Reading a Protease Surface: Successive Replacements in a Nanobody Interface

The target is a papain-family (peptidase C1A) C-terminal domain from Bilateria, and the binder is a nanobody of 117 residues. Both are numbered sequentially along the chains shown, so the nanobody numbers follow no antibody scheme.

Target sequence: MAITFFSPLFCLSKNGTCRYNPKNSAATVTGFVNVQSSEDALMKAVATVGPISVGIDTKHKSFQFYKEGMYYEPDCSSTVLDHAVLVVGYGEESDGRKYWLVKNSWGRDWGMNGYIKMAKDRNNNCGIASDASYPVV
Starting nanobody: QVQLVESGGGLVQAGDSLRLSCAASGRTDSIFWLGWFRQAPGKERERVASILLEIGITDYADSVKGRFTISRDNAKRTLYLQMNTLKPEDTAVYYCAALSYDLGWYWGQGTQVTVSS

This is the structural model for those sequences.
Amino acid sequence: MAITFFSPLFCLSKNGTCRYNPKNSAATVTGFVNVQSSEDALMKAVATVGPISVGIDTKHKSFQFYKEGMYYEPDCSSTVLDHAVLVVGYGEESDGRKYWLVKNSWGRDWGMNGYIKMAKDRNNNCGIASDASYPVV
Amino acid sequence: QVQLVESGGGLVQAGDSLRLSCAASGRTDSIFWLGWFRQAPGKERERVASILLEIGITDYADSVKGRFTISRDNAKRTLYLQMNTLKPEDTAVYYCAALSYDLGWYWGQGTQVTVSS
């Protein structure tokens, strides 16, 4: 069973339940923006905003035991999402395969020092673009 | 738990260089992402440059590639933005931002950069 830290990641509660502490910041979060549900929209958001909160499907053993390399799960759901992670970038391998650089919340011993390269532009694998958002100041 | 203070902004002429600093204090050991954003009047805030501290990856907006360089001095807990060949289009309030493992965003108050032609 994956541990999910949905709400604390991004101060994203629609009802104002935000873990954001204004004493530690000069700016105050006033809401959030839902990114259009496409990988192209997600790419534009990452490029212009920076890290973007997304939901993904992590119920497969391949994700739970991920160590390194490009992650693509043919049985991943694009609609049944169970875990929030942070897309911090994107890129392309020398062979042309595209990826999202994703920060997971399972510590630095998981994956590549807590990161995973998830397949990009392969039919929204694991729903990475299905439920993306970021906070507004 | 984290305080960010920007400095180094000012009024310069097109073609000049400027170096922004962002001093971080408090519980900085939980920060894994640092970035510079800017906001020009009437425009949305945009990411200018960023660094992933754990793996050392830097990234830049297309509009500043080759002109701006992000760097960090771990001993001083200070993030820098070296801005070369400044253009009037670079005029904005520049913000330092940090993202921590407790998943909190932290922002500085901003420093004004004005580039006259």

Every structure and every outcome below was computed by a prediction model; none was measured in the laboratory.

The starting nanobody was modelled against a largely nonpolar patch of the target. Target strands supplied L86, V88, L101, K103 and Y115, a loop supplied P51, and a helix supplied V49. From the binder's CDR1, F32 lay against L86 and K103, and W33 against P51. From CDR2, L52 packed among V88, L101 and Y115, I57 touched L101, and E54 hydrogen-bonded to Y115. From CDR3, L99 reached P51 and L86, Y101 covered K103, and W105 also met P51. Framework residue F37 rested on V49. This design was the first baseline.

1. The first mutant combined three replacements in the binder: F32M and L52Y, in CDR1 and CDR2, and Y101W in CDR3. It was predicted to bind worse than the baseline, which was kept. F32 had packed on target L86 and K103, L52 on V88, L101 and Y115, and Y101 on K103. The model settled on no reliable arrangement for the mutant, so no new contacts can be described, and the loss cannot be assigned to any one replacement.

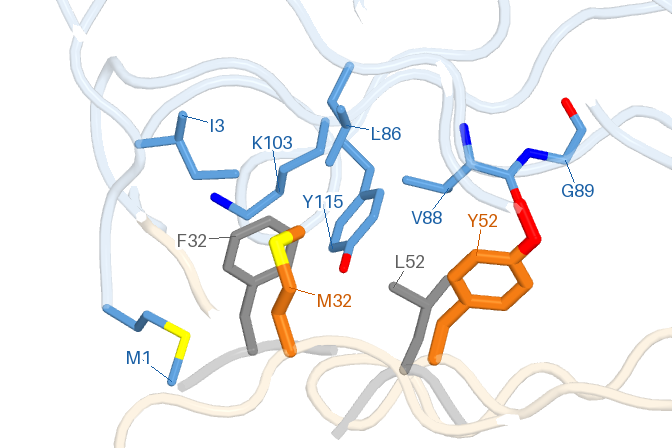
Replacements F32M and L52Y near target residues L86, V88, K103 and Y115, with the old side chains in gray, the new ones in orange and the target in blue. The close-ups each come from a single predicted structure, whose polar contacts are dashed; the description keeps to bonds found in a majority of the models.

2. The second mutant carried one replacement, L52F, in CDR2. By the model, it was less likely to bind, and the baseline stayed. L52 had filled a nonpolar site formed by target V88, L101 and Y115. Phenylalanine is also nonpolar but larger, so limited room is a possible reason. The binding arrangement was too uncertain to show where the ring would go.

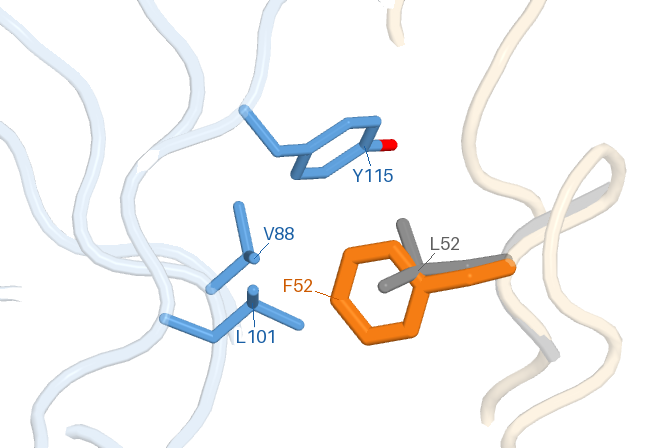
Replacement L52F beside target residues V88, L101 and Y115.

3. Here F32Y in CDR1, I55K in CDR2 and Y106R in CDR3 were combined. The mutant was expected to be a weaker binder, so the baseline was unchanged. F32 had packed on target L86 and K103, while I55 and Y106 had made only slight contact with N113 and N24. Two of the replacements brought positive charge and the third added a hydroxyl, but their effects cannot be separated, and the model gave no dependable new contacts.

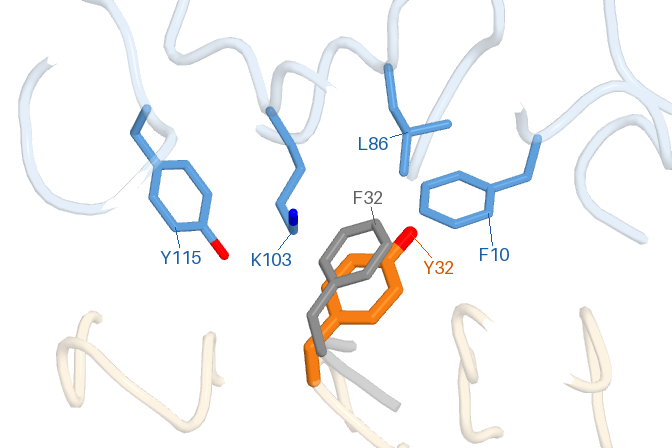
Replacement F32Y near target residues F10, L86, K103 and Y115.

4. The next mutant joined I55K in CDR2 with L99G and D102N in CDR3. It, too, was predicted to bind worse, and nothing was carried forward. L99 had packed on target P51 and L86, a contact that glycine, with no side chain, could not reproduce. That may have contributed, but I55K and D102N came with it. I55 had only grazed N113, and D102 had held no steady contact with the target.

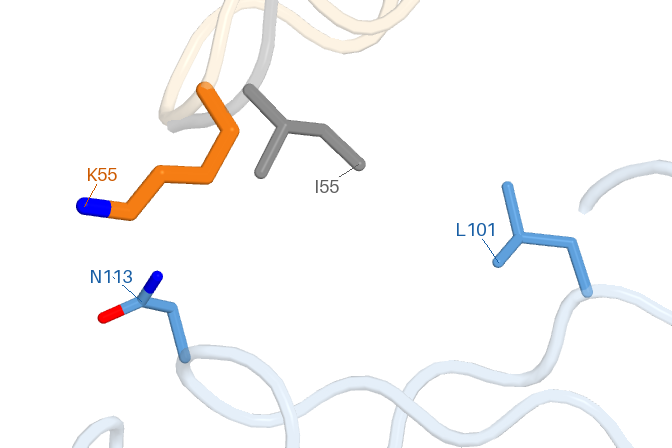
Replacement I55K near target residues L101 and N113.

5. A single replacement, E54Q, changed the acidic residue of CDR2. The mutant was less likely to bind, by the model, and the baseline held. E54 had packed on target Y115 and hydrogen-bonded to it. Glutamine is similar in size and can still form hydrogen bonds, so the lost negative charge is the likeliest reason. Since the mutant's placement was unresolved, this remains an inference.

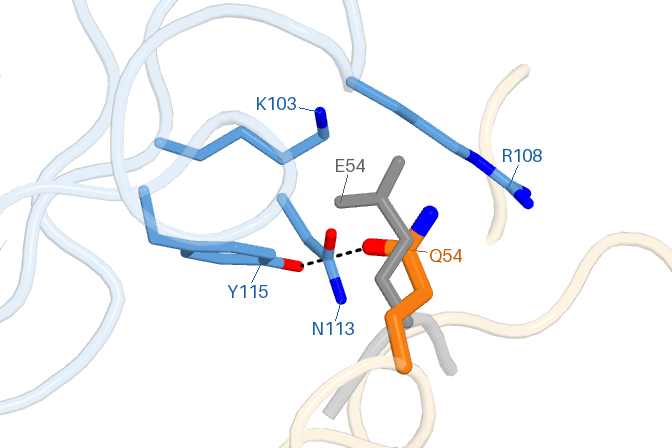
Replacement E54Q near target residues K103, R108, N113 and Y115.

6. I55S was made alone in CDR2. It was expected to give a weaker binder, and the baseline was retained. In the baseline, I55 made only a slight contact with target N113, which by itself does not account for the result. Serine is smaller and more polar than isoleucine, so a loss of nonpolar bulk may have mattered. No trustworthy mutant interface was available to check this.

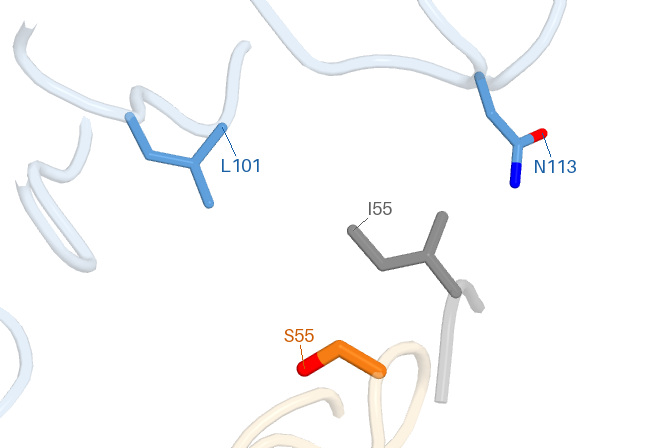
Replacement I55S near target residues L101 and N113.

7. F32H altered CDR1 alone. The mutant was predicted to bind worse, leaving the baseline in place. F32 had packed on target L86 and on K103. Histidine keeps an aromatic ring but is more polar, which probably suits the nonpolar L86 less well. The model did not commit to a position for the new side chain.

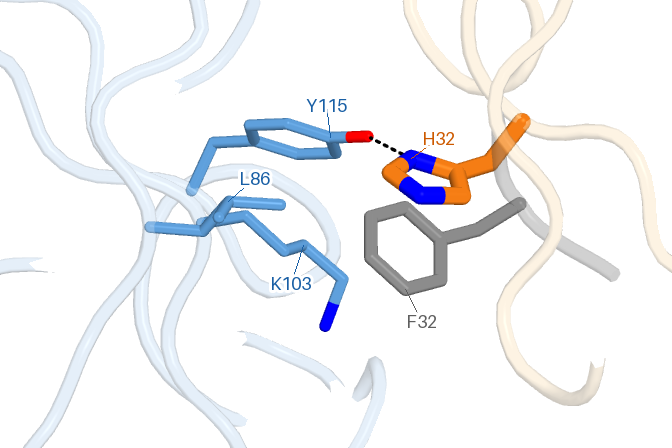
Replacement F32H near target residues L86, K103 and Y115.

8. W33E, also in CDR1, was the only replacement in this mutant. By the model it was less likely to bind, so the baseline remained. W33 had packed on target P51, a nonpolar loop residue. Glutamate exchanges a large aromatic surface for a negative charge, a poor match for proline, and this is the probable reason. Its own contacts could not be read with confidence.

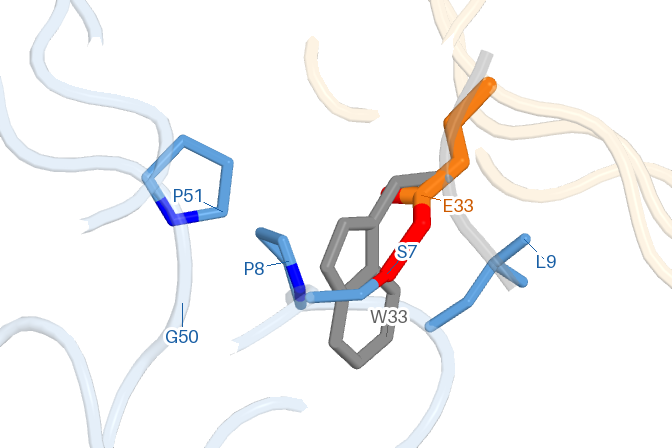
Replacement W33E near target residues G50 and P51.

9. F32L placed a leucine in CDR1 with no other change. This mutant was expected to be a weaker binder, and the baseline was not replaced. Leucine is nonpolar, like the original residue, but lacks an aromatic ring and is smaller. F32 had used its ring against target L86 and K103, so the missing aromatic surface is a reasonable explanation, though no firm mutant structure supports it.

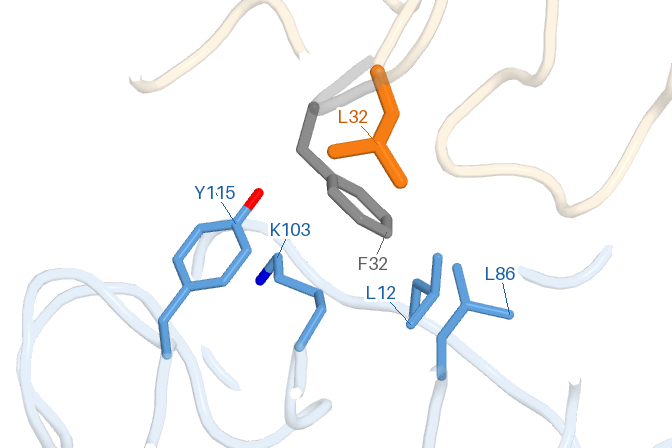
Replacement F32L near target residues L86, K103 and Y115.

10. L52K put a lysine at the CDR2 position that packed on target V88, L101 and Y115. The mutant was predicted to bind worse, and the baseline stood. A positive charge is costly to bury among nonpolar side chains, which plausibly explains the result. Where the lysine would have gone was not resolved.

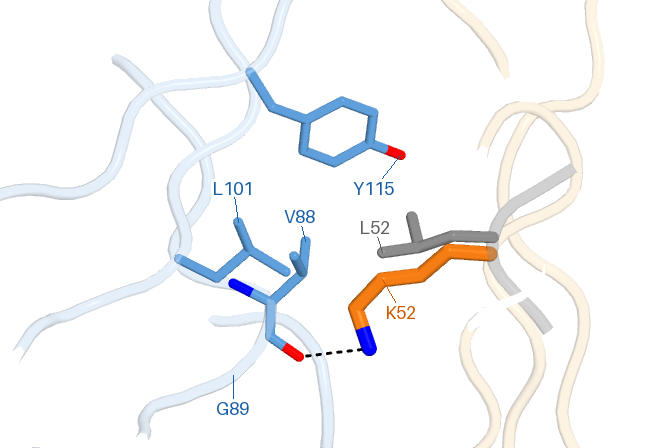
Replacement L52K near target residues V88, L101 and Y115.

11. W33Y was made alone in CDR1. This mutant was far more likely to bind, by the model, and it became the new baseline, with Y33 carried forward. The old tryptophan and the new tyrosine both packed on target P51. Tyrosine is smaller and has a hydroxyl group while remaining aromatic, so it may suit the site better, but the unchanged contact does not explain so large a gain.

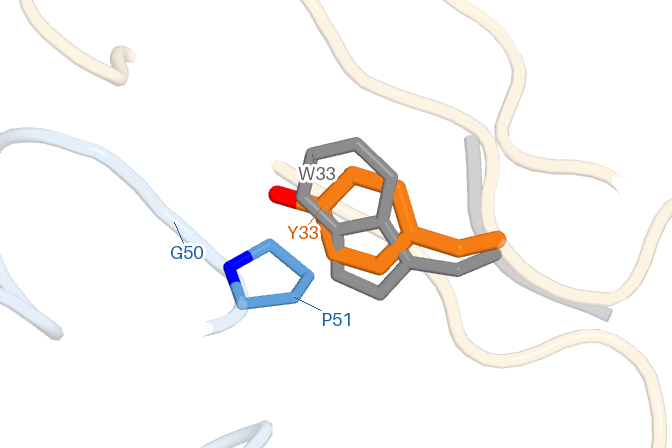
Replacement W33Y beside target residues G50 and P51.

12. I55N was added to the baseline containing Y33. The mutant was predicted to bind far worse and was set aside. In this baseline, I55 packed on target Y115. Asparagine is polar and offers less nonpolar surface for that contact, a likely reason for the loss. The model again failed to fix the mutant in a reliable position.

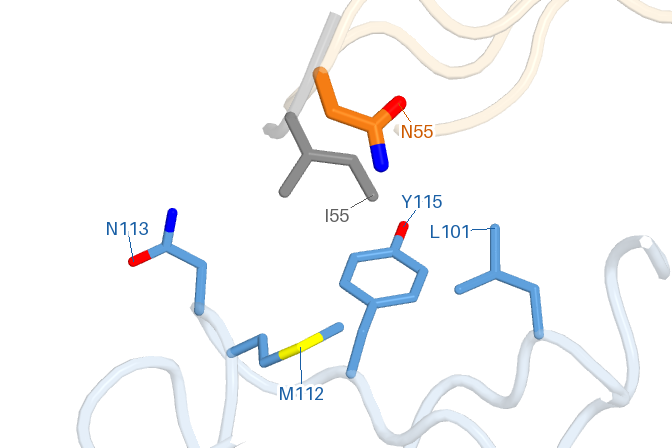
Replacement I55N near target residues L101, N113 and Y115.

13. Three replacements were combined: L52I and I57W in CDR2, and S100D in CDR3. The mutant was expected to be a stronger binder and became the baseline, carrying all three forward. I52 kept the packing of L52 on target V88 and Y115. I57 had only brushed L101, whereas W57 packed on both G89 and L101, and the unchanged I55 gained packing on L101. Residue 100 touched nothing steadily before or after. The larger aromatic surface of W57 may have helped, but the gain belongs to the group.

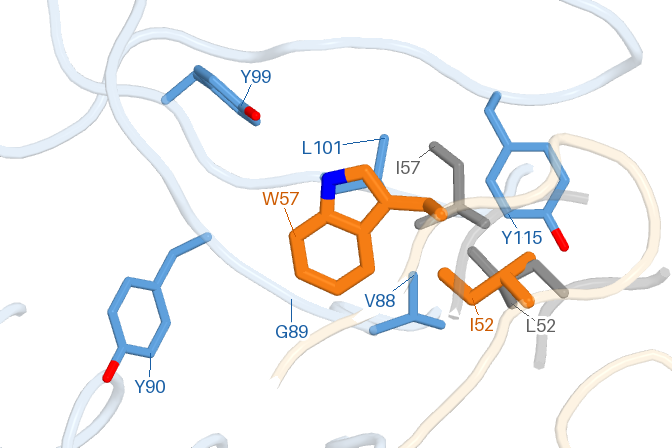
Replacements L52I and I57W near target residues V88, G89, L101 and Y115.

14. This mutant combined E54L in CDR2 with L99S and D100S in CDR3. It was predicted to bind far worse, and the baseline was kept. E54 now formed salt bridges with target K103 and R108, along with a hydrogen bond to Y115. Leucine can make neither kind of interaction, so its loss of charge probably contributed. L99 had also packed on P51, however, and the three effects cannot be divided. The mutant's interface was not defined well enough to describe.

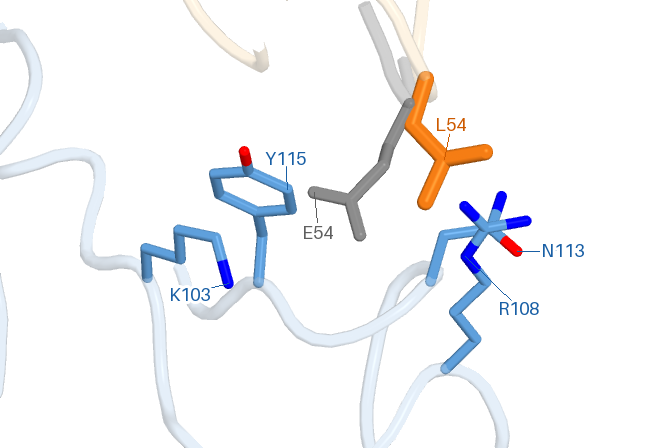
Replacement E54L near target residues K103, R108, N113 and Y115.

15. G104L was the sole replacement, in CDR3. By the model, the mutant was about as likely to bind as the baseline, which was therefore retained with G104. Glycine had touched target F10 only lightly; leucine packed on Y20 instead. The added nonpolar side chain found a new contact, yet this brought no clear predicted benefit.

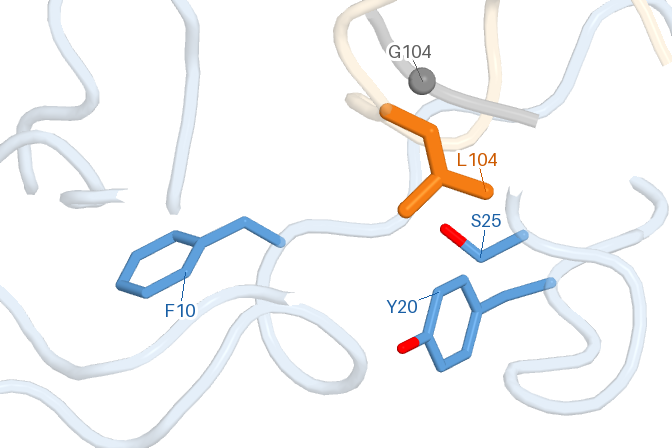
Replacement G104L near target residues F10 and Y20.

16. L99F, Y101D and G104L were combined in CDR3. The mutant was predicted to bind better, and all three replacements entered the new baseline. F99 kept the packing on target P51. Y101 had packed on K103, and D101 formed a salt bridge with it, as opposite charges allow. L104 only grazed V29. The whole pose shifted: F32 gained V88, and W57 gained packing on Y90 and a hydrogen bond to Y99, while E54 lost its salt bridge with K103. The improvement cannot be assigned to one replacement.

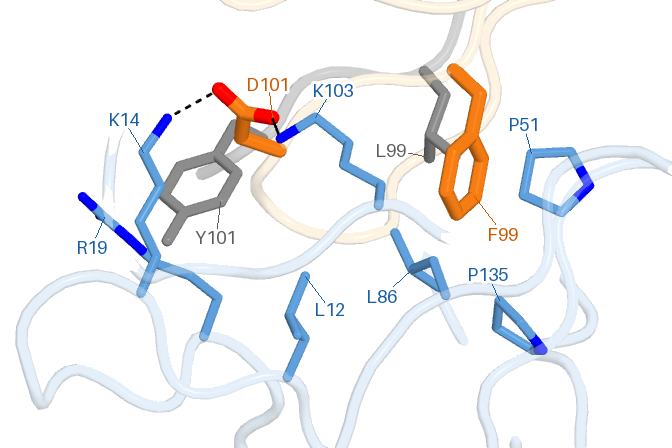
Replacements L99F and Y101D near target residues P51, L86 and K103.

17. S30D and L34M in CDR1 were joined by W57R in CDR2. The mutant was expected to bind about as well as the baseline, which was left unchanged. Residues 30 and 34 had no steady target contact in either design. W57 had packed on target G89, Y90 and L101 and hydrogen-bonded to Y99. R57 kept L101 and Y99 and added a hydrogen bond to the backbone of Y90. Polar contact may thus have offset lost packing. The pose also shifted, with Y33 gaining G50 and I55 losing L101.

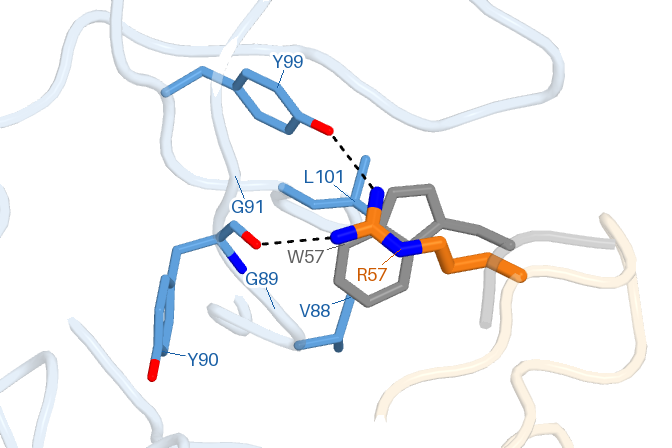
Replacement W57R near target residues G89, Y90, Y99 and L101.

The best design overall was therefore mutant 16, which was predicted to bind far better than the starting nanobody. It differs from the start by W33Y, L52I, I57W, L99F, S100D, Y101D and G104L.

Best nanobody: QVQLVESGGGLVQAGDSLRLSCAASGRTDSIFYLGWFRQAPGKERERVASIILEIGWTDYADSVKGRFTISRDNAKRTLYLQMNTLKPEDTAVYYCAAFDDDLLWYWGQGTQVTVSS

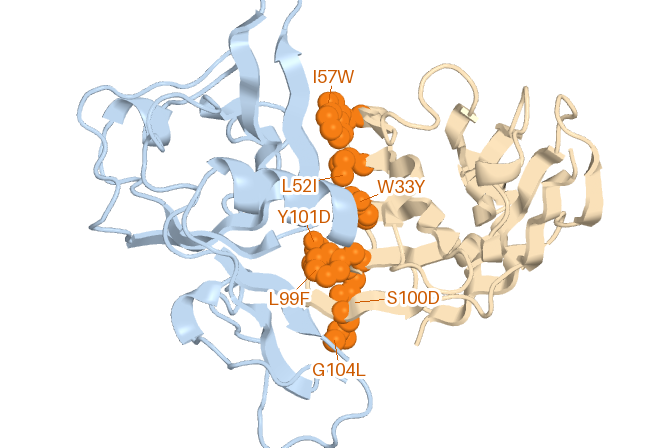
The complete modelled complex, with the target in pale blue, the nanobody in pale orange and the side chains that differ from the start shown as orange spheres.

What this target wants from a binder, as far as the predictions favor anything, is a nonpolar core edged with well-placed negative charge. Position 32 favors phenylalanine, which met target L86, V88 and K103 in the best design; leucine and histidine were each predicted to be worse alone, and methionine and tyrosine did poorly in combinations. Position 33 favors tyrosine against P51, and glutamate should be avoided there.

Position 52 needs a compact nonpolar side chain against V88 and Y115. Leucine and isoleucine both appeared in favorable designs, while phenylalanine and lysine did not suit it. Position 55 favors isoleucine, which packed on L101 and Y115; serine and asparagine each lowered the predicted binding, and lysine appeared only in weaker combinations. Position 57 is more tolerant: tryptophan and arginine both worked with L101 and Y99, although each was tried only alongside other replacements.

Glutamate at position 54 deserves protection. In the best design it paired with R108 and hydrogen-bonded to Y115, and its own backbone hydrogen-bonded to N113. Losing its charge was unfavorable in the single glutamine replacement. Aspartate at position 101 offers a second acidic partner, for K103, but its separate value is unproven. At position 99, a nonpolar side chain facing P51 is the safer choice, since glycine and serine occurred only in weaker combinations. Leucine at position 104 made little predicted difference alone.